# Nanobody mutations against a VapC family toxin

The target is a type II toxin-antitoxin system VapC family toxin from a Candidatus Woesearchaeota archaeon.

Target sequence: MSGIAFIDASIFLEVFFDDAKAEECEKFLKSLGADEKIGYTSDFLIYACIIAIENRFKGPKKLENALIFFKNCPNLTVLRPRWDELHYAIQVIKSEKLDFDDSLVVACMKSNGITKLASLDRHFDKVRGIERVLK

Starting nanobody, numbered sequentially: EVQLVESGGGLVQPGGSLRLSCAASGFIFYFRIMAWFRQAPGKEREFVAESLFDQVLEYGASVVGRFTMSRDDSKNTVYLQMNSLRAEDTAVYYCAATSIFSLGDDYDYWGQGTLVTVSS

Predicted complex (target, then binder):
């Protein structure tokens, strides 16, 4: 299925913090509403975004806004890693020398047959079978 | 260049209704917090309503229950439906926009305003 991508936390955080590539990331996320594009992410990445926002902003308003954002991101499916993905992530650490969070992204992608990753993190470039998009 | 253009202001009797529009261009509208503010003569600017996507985040205490904010992403437009209008609603109404996580209540972009006069 063309147009399928897994979306890393870095894409969302770029938008949330209005960083240098925020406009490019907004365009990408908006494009998921097109007929041929489907975005995947995972619950643990949403939690990572929430923690990053909490560390930067006081009070619950920005956290609530982030949840509203995720609810309204077009064509976004939120996966939940199972024991098999958690175990496989350990093998990815061993083979790819990534930290656990990045390795769990790889595990979720492999388990769901997803090869395209939207991420600003160049550490994924060394992972075979994954094409990093959104340069 | 970002532009916010309000329209729909005018003269209306107390108890009447009026619908304001704000057409936006020059940014990716879908992900922006959009808001309405108003300023009556001799008064400070007052918050009216704020939305993100199709959800209103907050209404000002003086308008809650009477005003309804909405948006149409296909037209890059936000609306303010004002019902049960009162003389104290007389003001210039401004549309504003900001990124989803800018600090505080500061808004990056402002329209020129549209005048609403509520009078017998």
């Amino acid at each position: 299925m063309s147009g399928i991508a897994f979306i890393d936390a870095s894409i969302f955080l770029e938008v949330f913090f209005d960083d240098a590539k925020a406009e490019e990331c907004e365009k990408f996320l908006k494009s998921l509403g097109a007929d041929e594009k489907i975005g995947y992410t995972s619950d643990f990445l949403i939690y990572a975004c929430i923690i990053a926002i909490e560390n930067r902003f006081k009070g619950p308003k920005k956290l609530e806004n982030a949840l509203i954002f995720f609810k309204n991101c077009p064509n976004l499916t939120v996966l939940r890693p199972r024991w098999d993905e958690l175990h496989y992530a350990i093998q990815v650490i061993k083979s790819e020398k990534l930290d656990f969070d990045d390795s769990l992204v790889v595990a979720c992608m492999k388990s769901n047959g997803i090869t395209k990753l939207a991420s600003l993190d160049r550490h994924f470039d060394k992972v075979r079978g994954i094409e990093r998009v959104l340069k | 260049e970002v532009q916010l253009v309000e329209s729909g202001g005018g003269l209306v009797q107390p108890g009447g209704s009026l619908r304001l529009s704000c057409a936006a261009s020059g940014f990716i509208f879908y992900f922006r917090i959009m808001a309405w503010f108003r300023q009556a003569p001799g008064k400070e600017r007052e918050f009216v309503a704020e939305s993100l996507f199709d959800q209103v985040l907050e209404y000002g205490a003086s308008v809650v229950g009477r005003f309804t904010m909405s948006r149409d992403d296909s037209k890059n437009t936000v609306y303010l439906q004002m019902n049960s209008l009162r003389a104290e609603d007389t003001a210039v109404y401004y549309c504003a926009a900001t990124s989803i996580f800018s600090l505080g209540d500061d808004y990056d972009y402002w329209g020129q305003g549209t005048l609403v006069t509520v009078s017998s």

All structures here are modelled, so every binding effect is a prediction rather than a measurement.

## The aromatic residues and CDR3

Problem 1. Characterise the predicted effect of binder mutations Phe31→Val and Gly104→Tyr.

Solution. Unfavourable: predicted binding suffers. In the parent, meaning the best design so far, CDR1's Phe31 rests against target Glu26, Leu29, Lys30 and Phe69, while CDR3's Gly104 grazes target Lys62. Valine may underfill this patch, but the variant cannot be placed reliably.

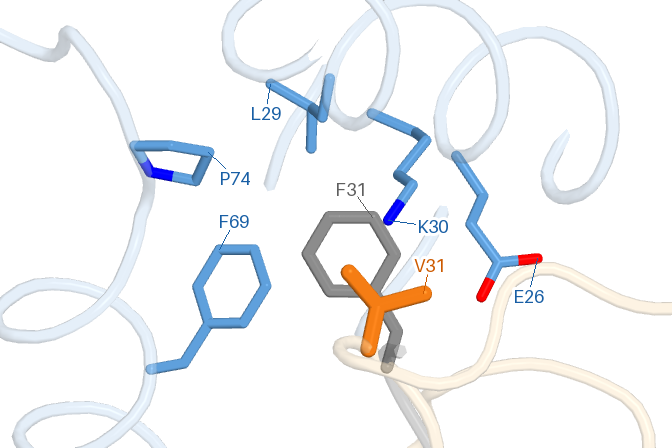
Phe31→Val near target Leu29 and Phe69, with the old side chain gray, the new orange and target residues blue. The close-ups each come from a single predicted structure, whose polar contacts are dashed; the text counts only contacts that most of the models share.

Problem 2. Do Phe101→Ile and Gly104→Tyr strengthen predicted binding?

Solution. No, it stays about the same, and the parent stands. Ile101 keeps the ring's contacts with target Phe16, Ile53, Phe57 and Lys62, suggesting that either hydrophobic shape fits. Tyr104 finds no lasting partner.

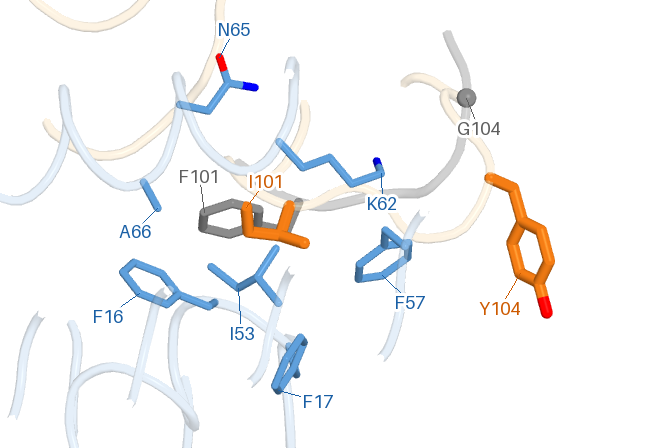
Phe101→Ile and Gly104→Tyr with target Phe16, Ile53, Phe57 and Lys62.

Problem 3. Do Phe31→Met and Gln55→Phe reduce the modelled hold on the target?

Solution. Yes, the modelled hold is reduced. A flexible chain replaces the Phe31 ring, and CDR2's Gln55, formerly against target Ile68, grows bulkier. No dependable pose emerges to show which matters.

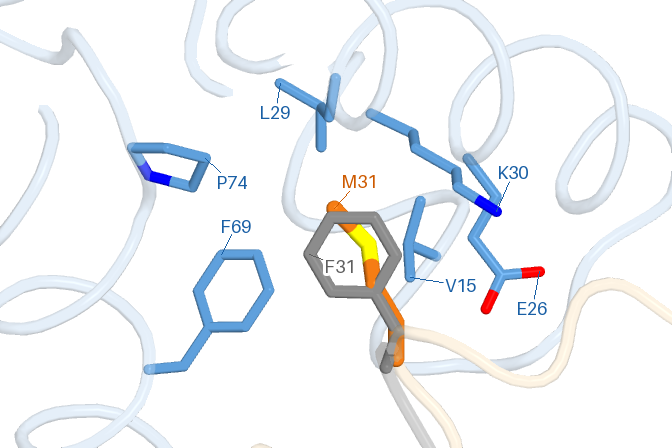
Phe31→Met near target Leu29, Lys30 and Phe69.

Problem 4. Is the Phe31→Tyr, Phe101→His variant an improvement over the parent?

Solution. No, it is predicted to be far worse. Both mutations add polarity beside hydrophobic target residues, a plausible cost, though the binding geometry is unresolved.

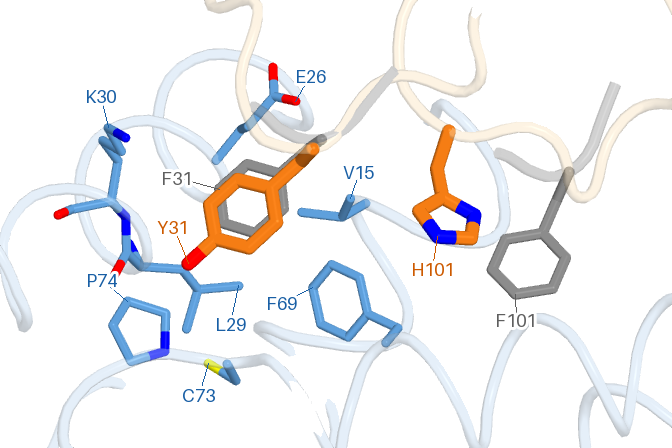
Phe31→Tyr and Phe101→His, with target Leu29 and Phe69.

Problem 5. Would Ser99→Lys with Ile100→Val be expected to raise or lower binding?

Solution. Raise it, most likely, and both are carried forward. Ser99 only brushes target Asp18, whereas positively charged Lys99 forms a salt bridge with it. Position 100 shifts from target Asn65 and Phe69 to Asp18, Ala22, Glu23 and Glu26, so loop repositioning may also contribute.

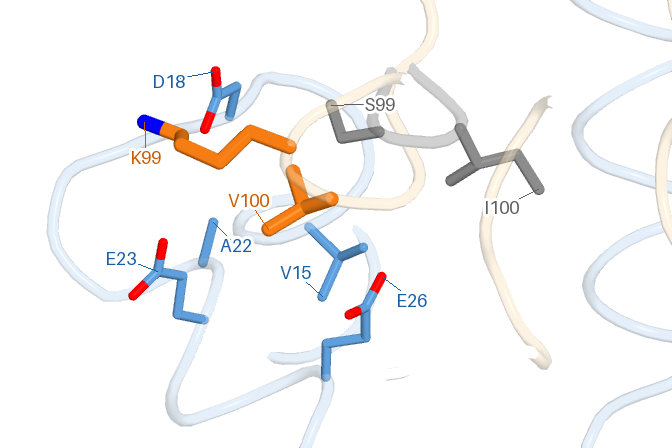
Ser99→Lys and Ile100→Val near target Asp18 and Glu23, with the old binder overlaid on the new pose.

## CDR2 and its neighbouring loops

Problem 6. With Phe53→Asn and Ser102→Leu, is the binder predicted to become less sticky?

Solution. Yes, much less sticky in the prediction. Phe53 covers target Ile68, Phe69 and Asn72, which small, polar asparagine probably cannot do. Leucine adds bulk where Ser102 skims target Phe16. The model yields no trustworthy pose.

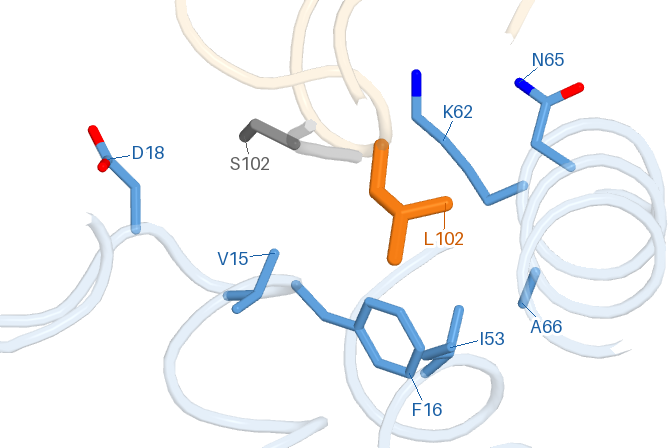
Ser102→Leu near target Val15, Phe16 and Asp18.

Problem 7. Characterise the predicted effect of Glu50→Pro and Val100→Thr.

Solution. Strongly unfavourable: predicted binding suffers greatly. Glu50's salt bridge to target Lys61 disappears, and proline may distort the strand. Thr100 hydrogen-bonds to target Asp18 but gives up valine's packing against Ala22 and Glu26.

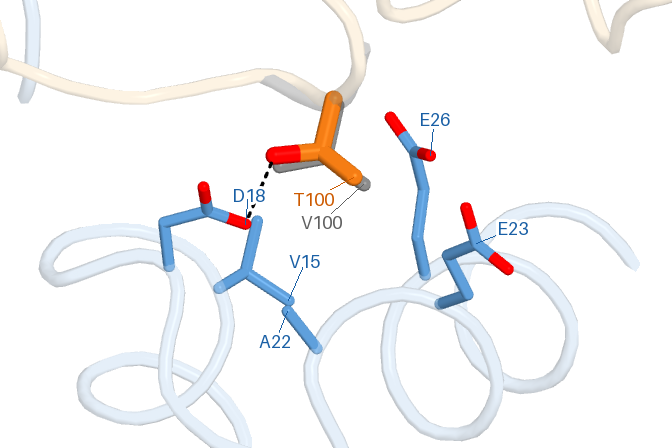
Val100→Thr beside target Asp18, Ala22, Glu23 and Glu26.

Problem 8. Do Leu52→Phe and Phe101→Ile strengthen predicted binding?

Solution. Yes, they strengthen it, and both enter the parent. Leu52 reaches only target Ile68, while the broader ring spans Asn65, Ile68 and Phe69. Position 101 keeps target Phe16 but trades Val15, Glu26, Asn65 and Phe69 for Lys62 and Ala66. Wider helix coverage may explain the gain.

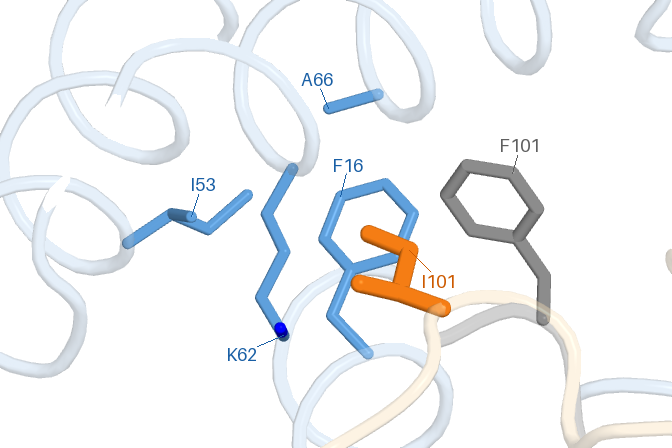
Phe101→Ile near target Phe16, Lys62 and Ala66, with the old binder overlaid on the new pose.

Problem 9. Do Phe52→Leu and Asp108→Arg reduce the modelled hold?

Solution. Yes, the modelled hold loosens, so the parent stays. Leu52 retreats to target Ile68 alone. Position 108 has no stable contact with either charge, which points to the lost ring without proving it responsible.

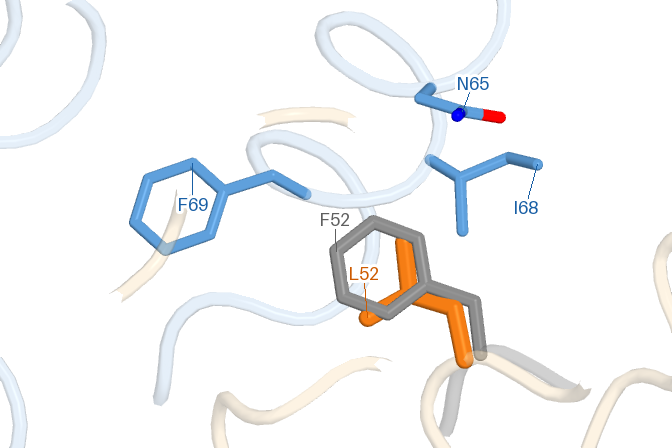
Phe52→Leu against target Asn65, Ile68 and Phe69.

Problem 10. Is the Tyr30→Asn, Phe52→Met variant an improvement over the parent?

Solution. No, it is a predicted step backward. Tyr30 lies against target Lys30 and Pro74 and hydrogen-bonds to the Asn72 backbone. The shorter asparagine keeps none of this, and Met52 misses target Ile68.

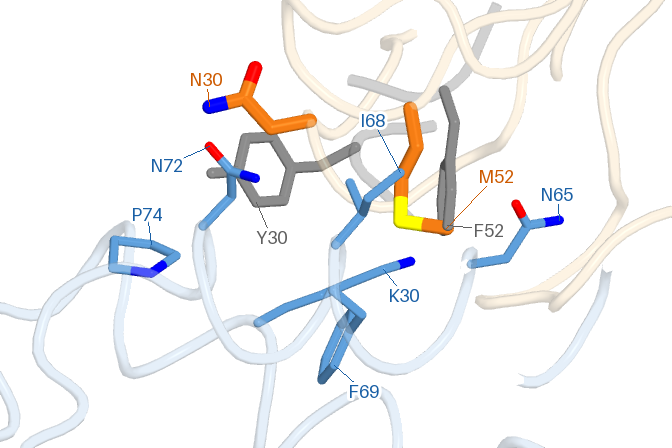
Tyr30→Asn and Phe52→Met with target Lys30, Ile68, Phe69 and Pro74.

## The CDR3 tip and surrounding contacts

Problem 11. Would Ser102→Thr with Leu103→Glu be expected to raise or lower binding?

Solution. Neither; binding would likely be unchanged, and the parent stays. Position 102 keeps its backbone hydrogen bond to target Lys62. Glu103 retains leucine's contact with target Phe57 and exchanges Phe17 packing for an Arg56 salt bridge, perhaps an even trade.

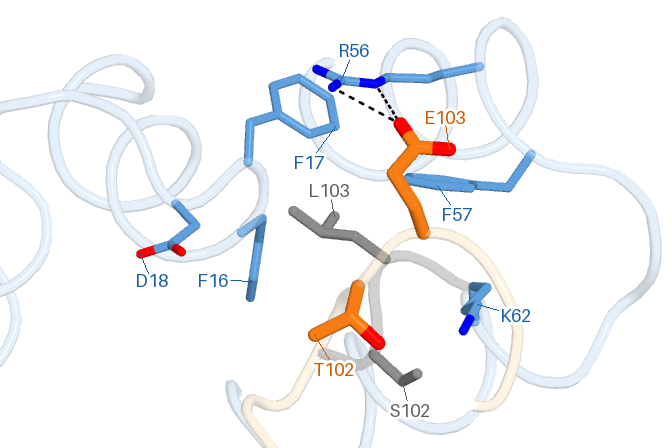
Ser102→Thr and Leu103→Glu near target Arg56, Phe57 and Lys62.

Problem 12. With Tyr30→Asn and Leu103→Ile, is the binder predicted to become less sticky?

Solution. Yes, less sticky in the prediction. Asn30 merely grazes target Lys30. Ile103, branching closer to the backbone than leucine, loses target Phe17 and scarcely reaches Phe57. Either loss could matter.

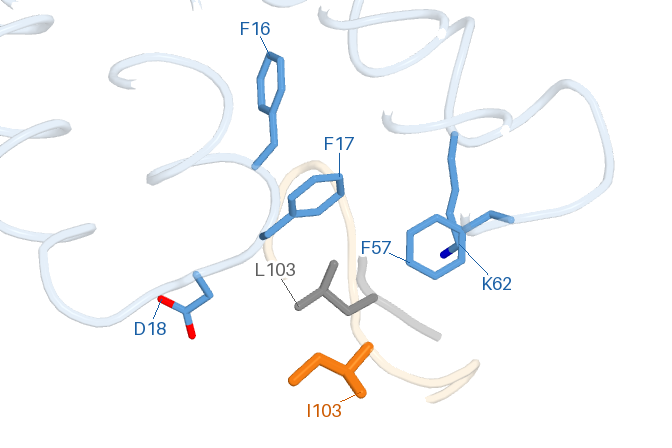
Leu103→Ile beside target Phe17 and Phe57.

Problem 13. Characterise the predicted effect of Phe53→Ile and Gly104→Leu.

Solution. Strongly unfavourable: predicted binding drops sharply. Ile53 keeps target Asn72 but loses Ile68 and Phe69. Leu104 reaches target Phe57, yet the backbone hydrogen bonds from binder positions 102 and 104 to target Lys62 vanish, suggesting a displaced loop.

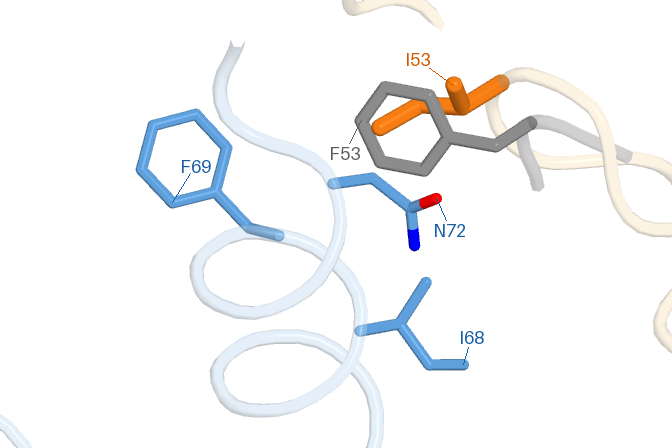
Phe53→Ile near target Ile68, Phe69 and Asn72.

Problem 14. Do Thr98→Arg and Leu103→Glu strengthen predicted binding?

Solution. Yes, they strengthen it, and both join the parent. Glu103 again bridges to target Arg56 while touching Phe57, though that brought no net gain in step 11. Position 98, previously without a partner, now puts positive charge near target Lys61, and binder Arg32 loses its bridge to target Glu26. These contacts do not readily explain the improvement.

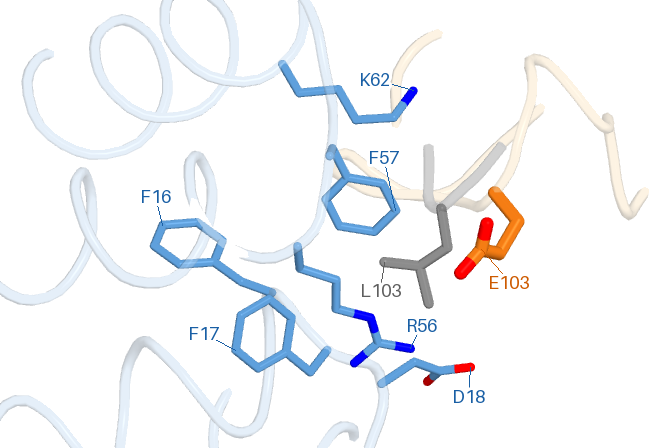
Leu103→Glu beside target Phe17, Arg56 and Phe57.

## CDR1 and the charged target residues

Problem 15. Do Tyr30→Arg and Ser102→Arg reduce the modelled hold?

Solution. Yes, the modelled hold is greatly reduced. Arg30 loses tyrosine's hydrogen bond and hardly reaches target Pro74, while Arg102 preserves the backbone bond to target Lys62. Extra positive charge near target lysines may compound the lost packing.

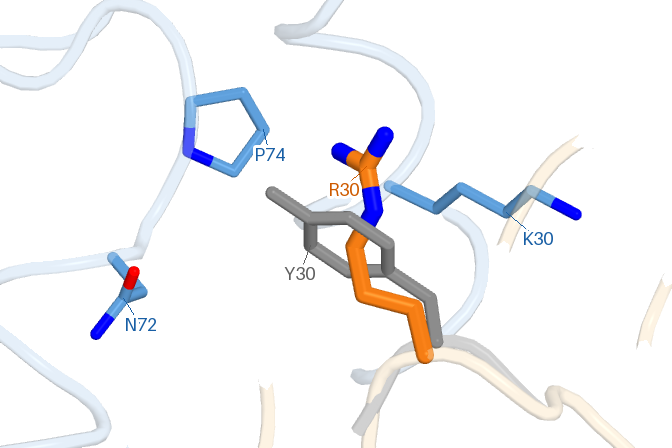
Tyr30→Arg near target Lys30, Asn72 and Pro74.

Problem 16. Is the Glu58→Val, Gly104→Thr variant an improvement over the parent?

Solution. No, it is predicted to be on par, and neither mutation is kept. The original residues only skim target Lys61 and Lys62, and their replacements make no persistent contact, so little seems at stake.

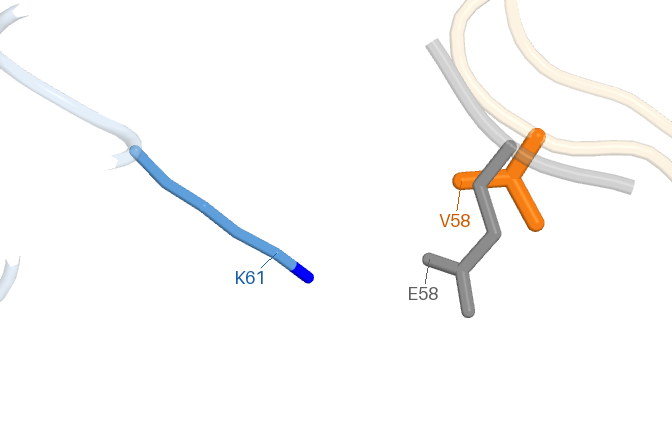
Glu58→Val near target Lys61.

Problem 17. Would Phe31→Ile with Phe53→Tyr be expected to raise or lower binding?

Solution. Lower it greatly, most likely. Ile31 gains target Val15 but loses Leu29, Lys30 and Cys73, and Tyr53 swaps target Ile68 for Phe69. Binder Tyr30 also leaves target Asn72 and Pro74, suggesting that these rings position one another.

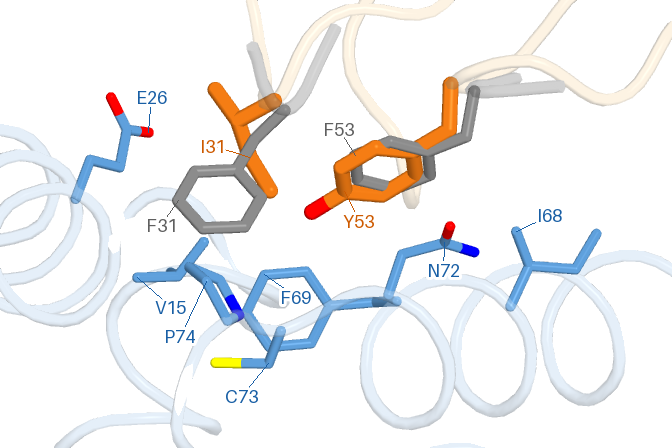
Phe31→Ile and Phe53→Tyr with target Val15, Ile68, Phe69 and Cys73.

Problem 18. With Ile28→Lys and Glu50→Pro, is the binder predicted to become less sticky?

Solution. Yes, far less sticky in the prediction. Lysine adds charge where Ile28 leans on target Glu26 and Lys27, and proline cannot pair with target Lys61. The pose is too uncertain to apportion the loss.

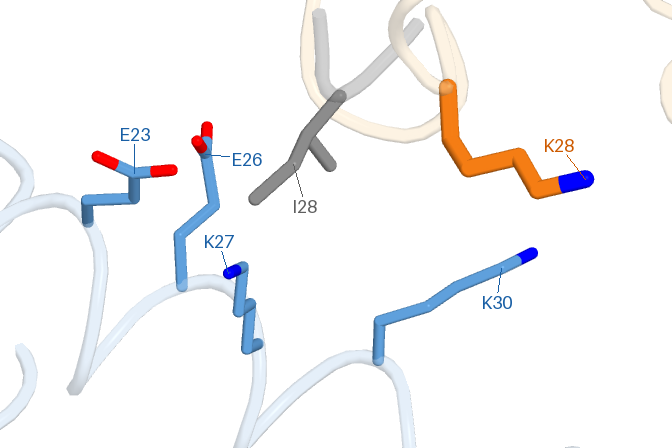
Ile28→Lys near target Glu26, Lys27 and Lys30.

## What this target wants

The best design comes from step 14 and carries Leu52→Phe, Thr98→Arg, Ser99→Lys, Ile100→Val, Phe101→Ile and Leu103→Glu. It is predicted to bind far better than the start, with a confidently modelled interface.

Best sequence: EVQLVESGGGLVQPGGSLRLSCAASGFIFYFRIMAWFRQAPGKEREFVAESFFDQVLEYGASVVGRFTMSRDDSKNTVYLQMNSLRAEDTAVYYCAARKVISEGDDYDYWGQGTLVTVSS

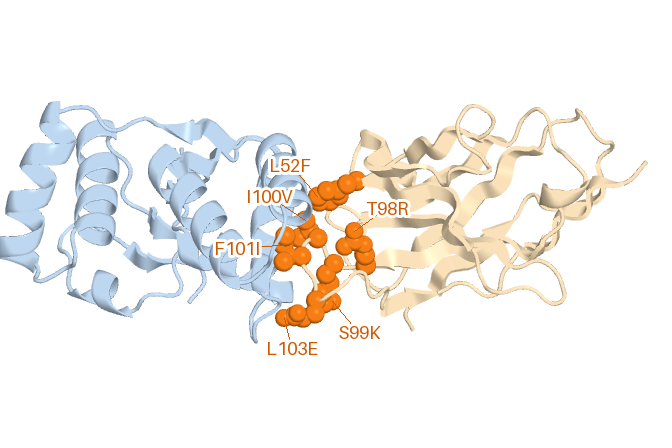
The final complex, with the target pale blue, the binder pale orange and mutated side chains as orange spheres.

Because mutations come in pairs, individual preferences are inferences. The predictions favor aromatic binder residues: Tyr30 at target Lys30 and Pro74, Phe31 at target Leu29 and Phe69, and Phe52 and Phe53 around target Ile68. They also favor hydrophobic Val100 and Ile101 against target Phe16, with Ser102's backbone bonded to target Lys62.

Complementary charges complete the interface: binder Glu50 with target Lys61, binder Lys99 with target Asp18, and binder Glu103 with target Arg56. Arg98's role remains unexplained, while binder positions 58 and 104 tolerate some change.

The predictions discourage replacing those four rings, introducing proline at binder position 50, making 100 or 101 polar, or placing long side chains at 102.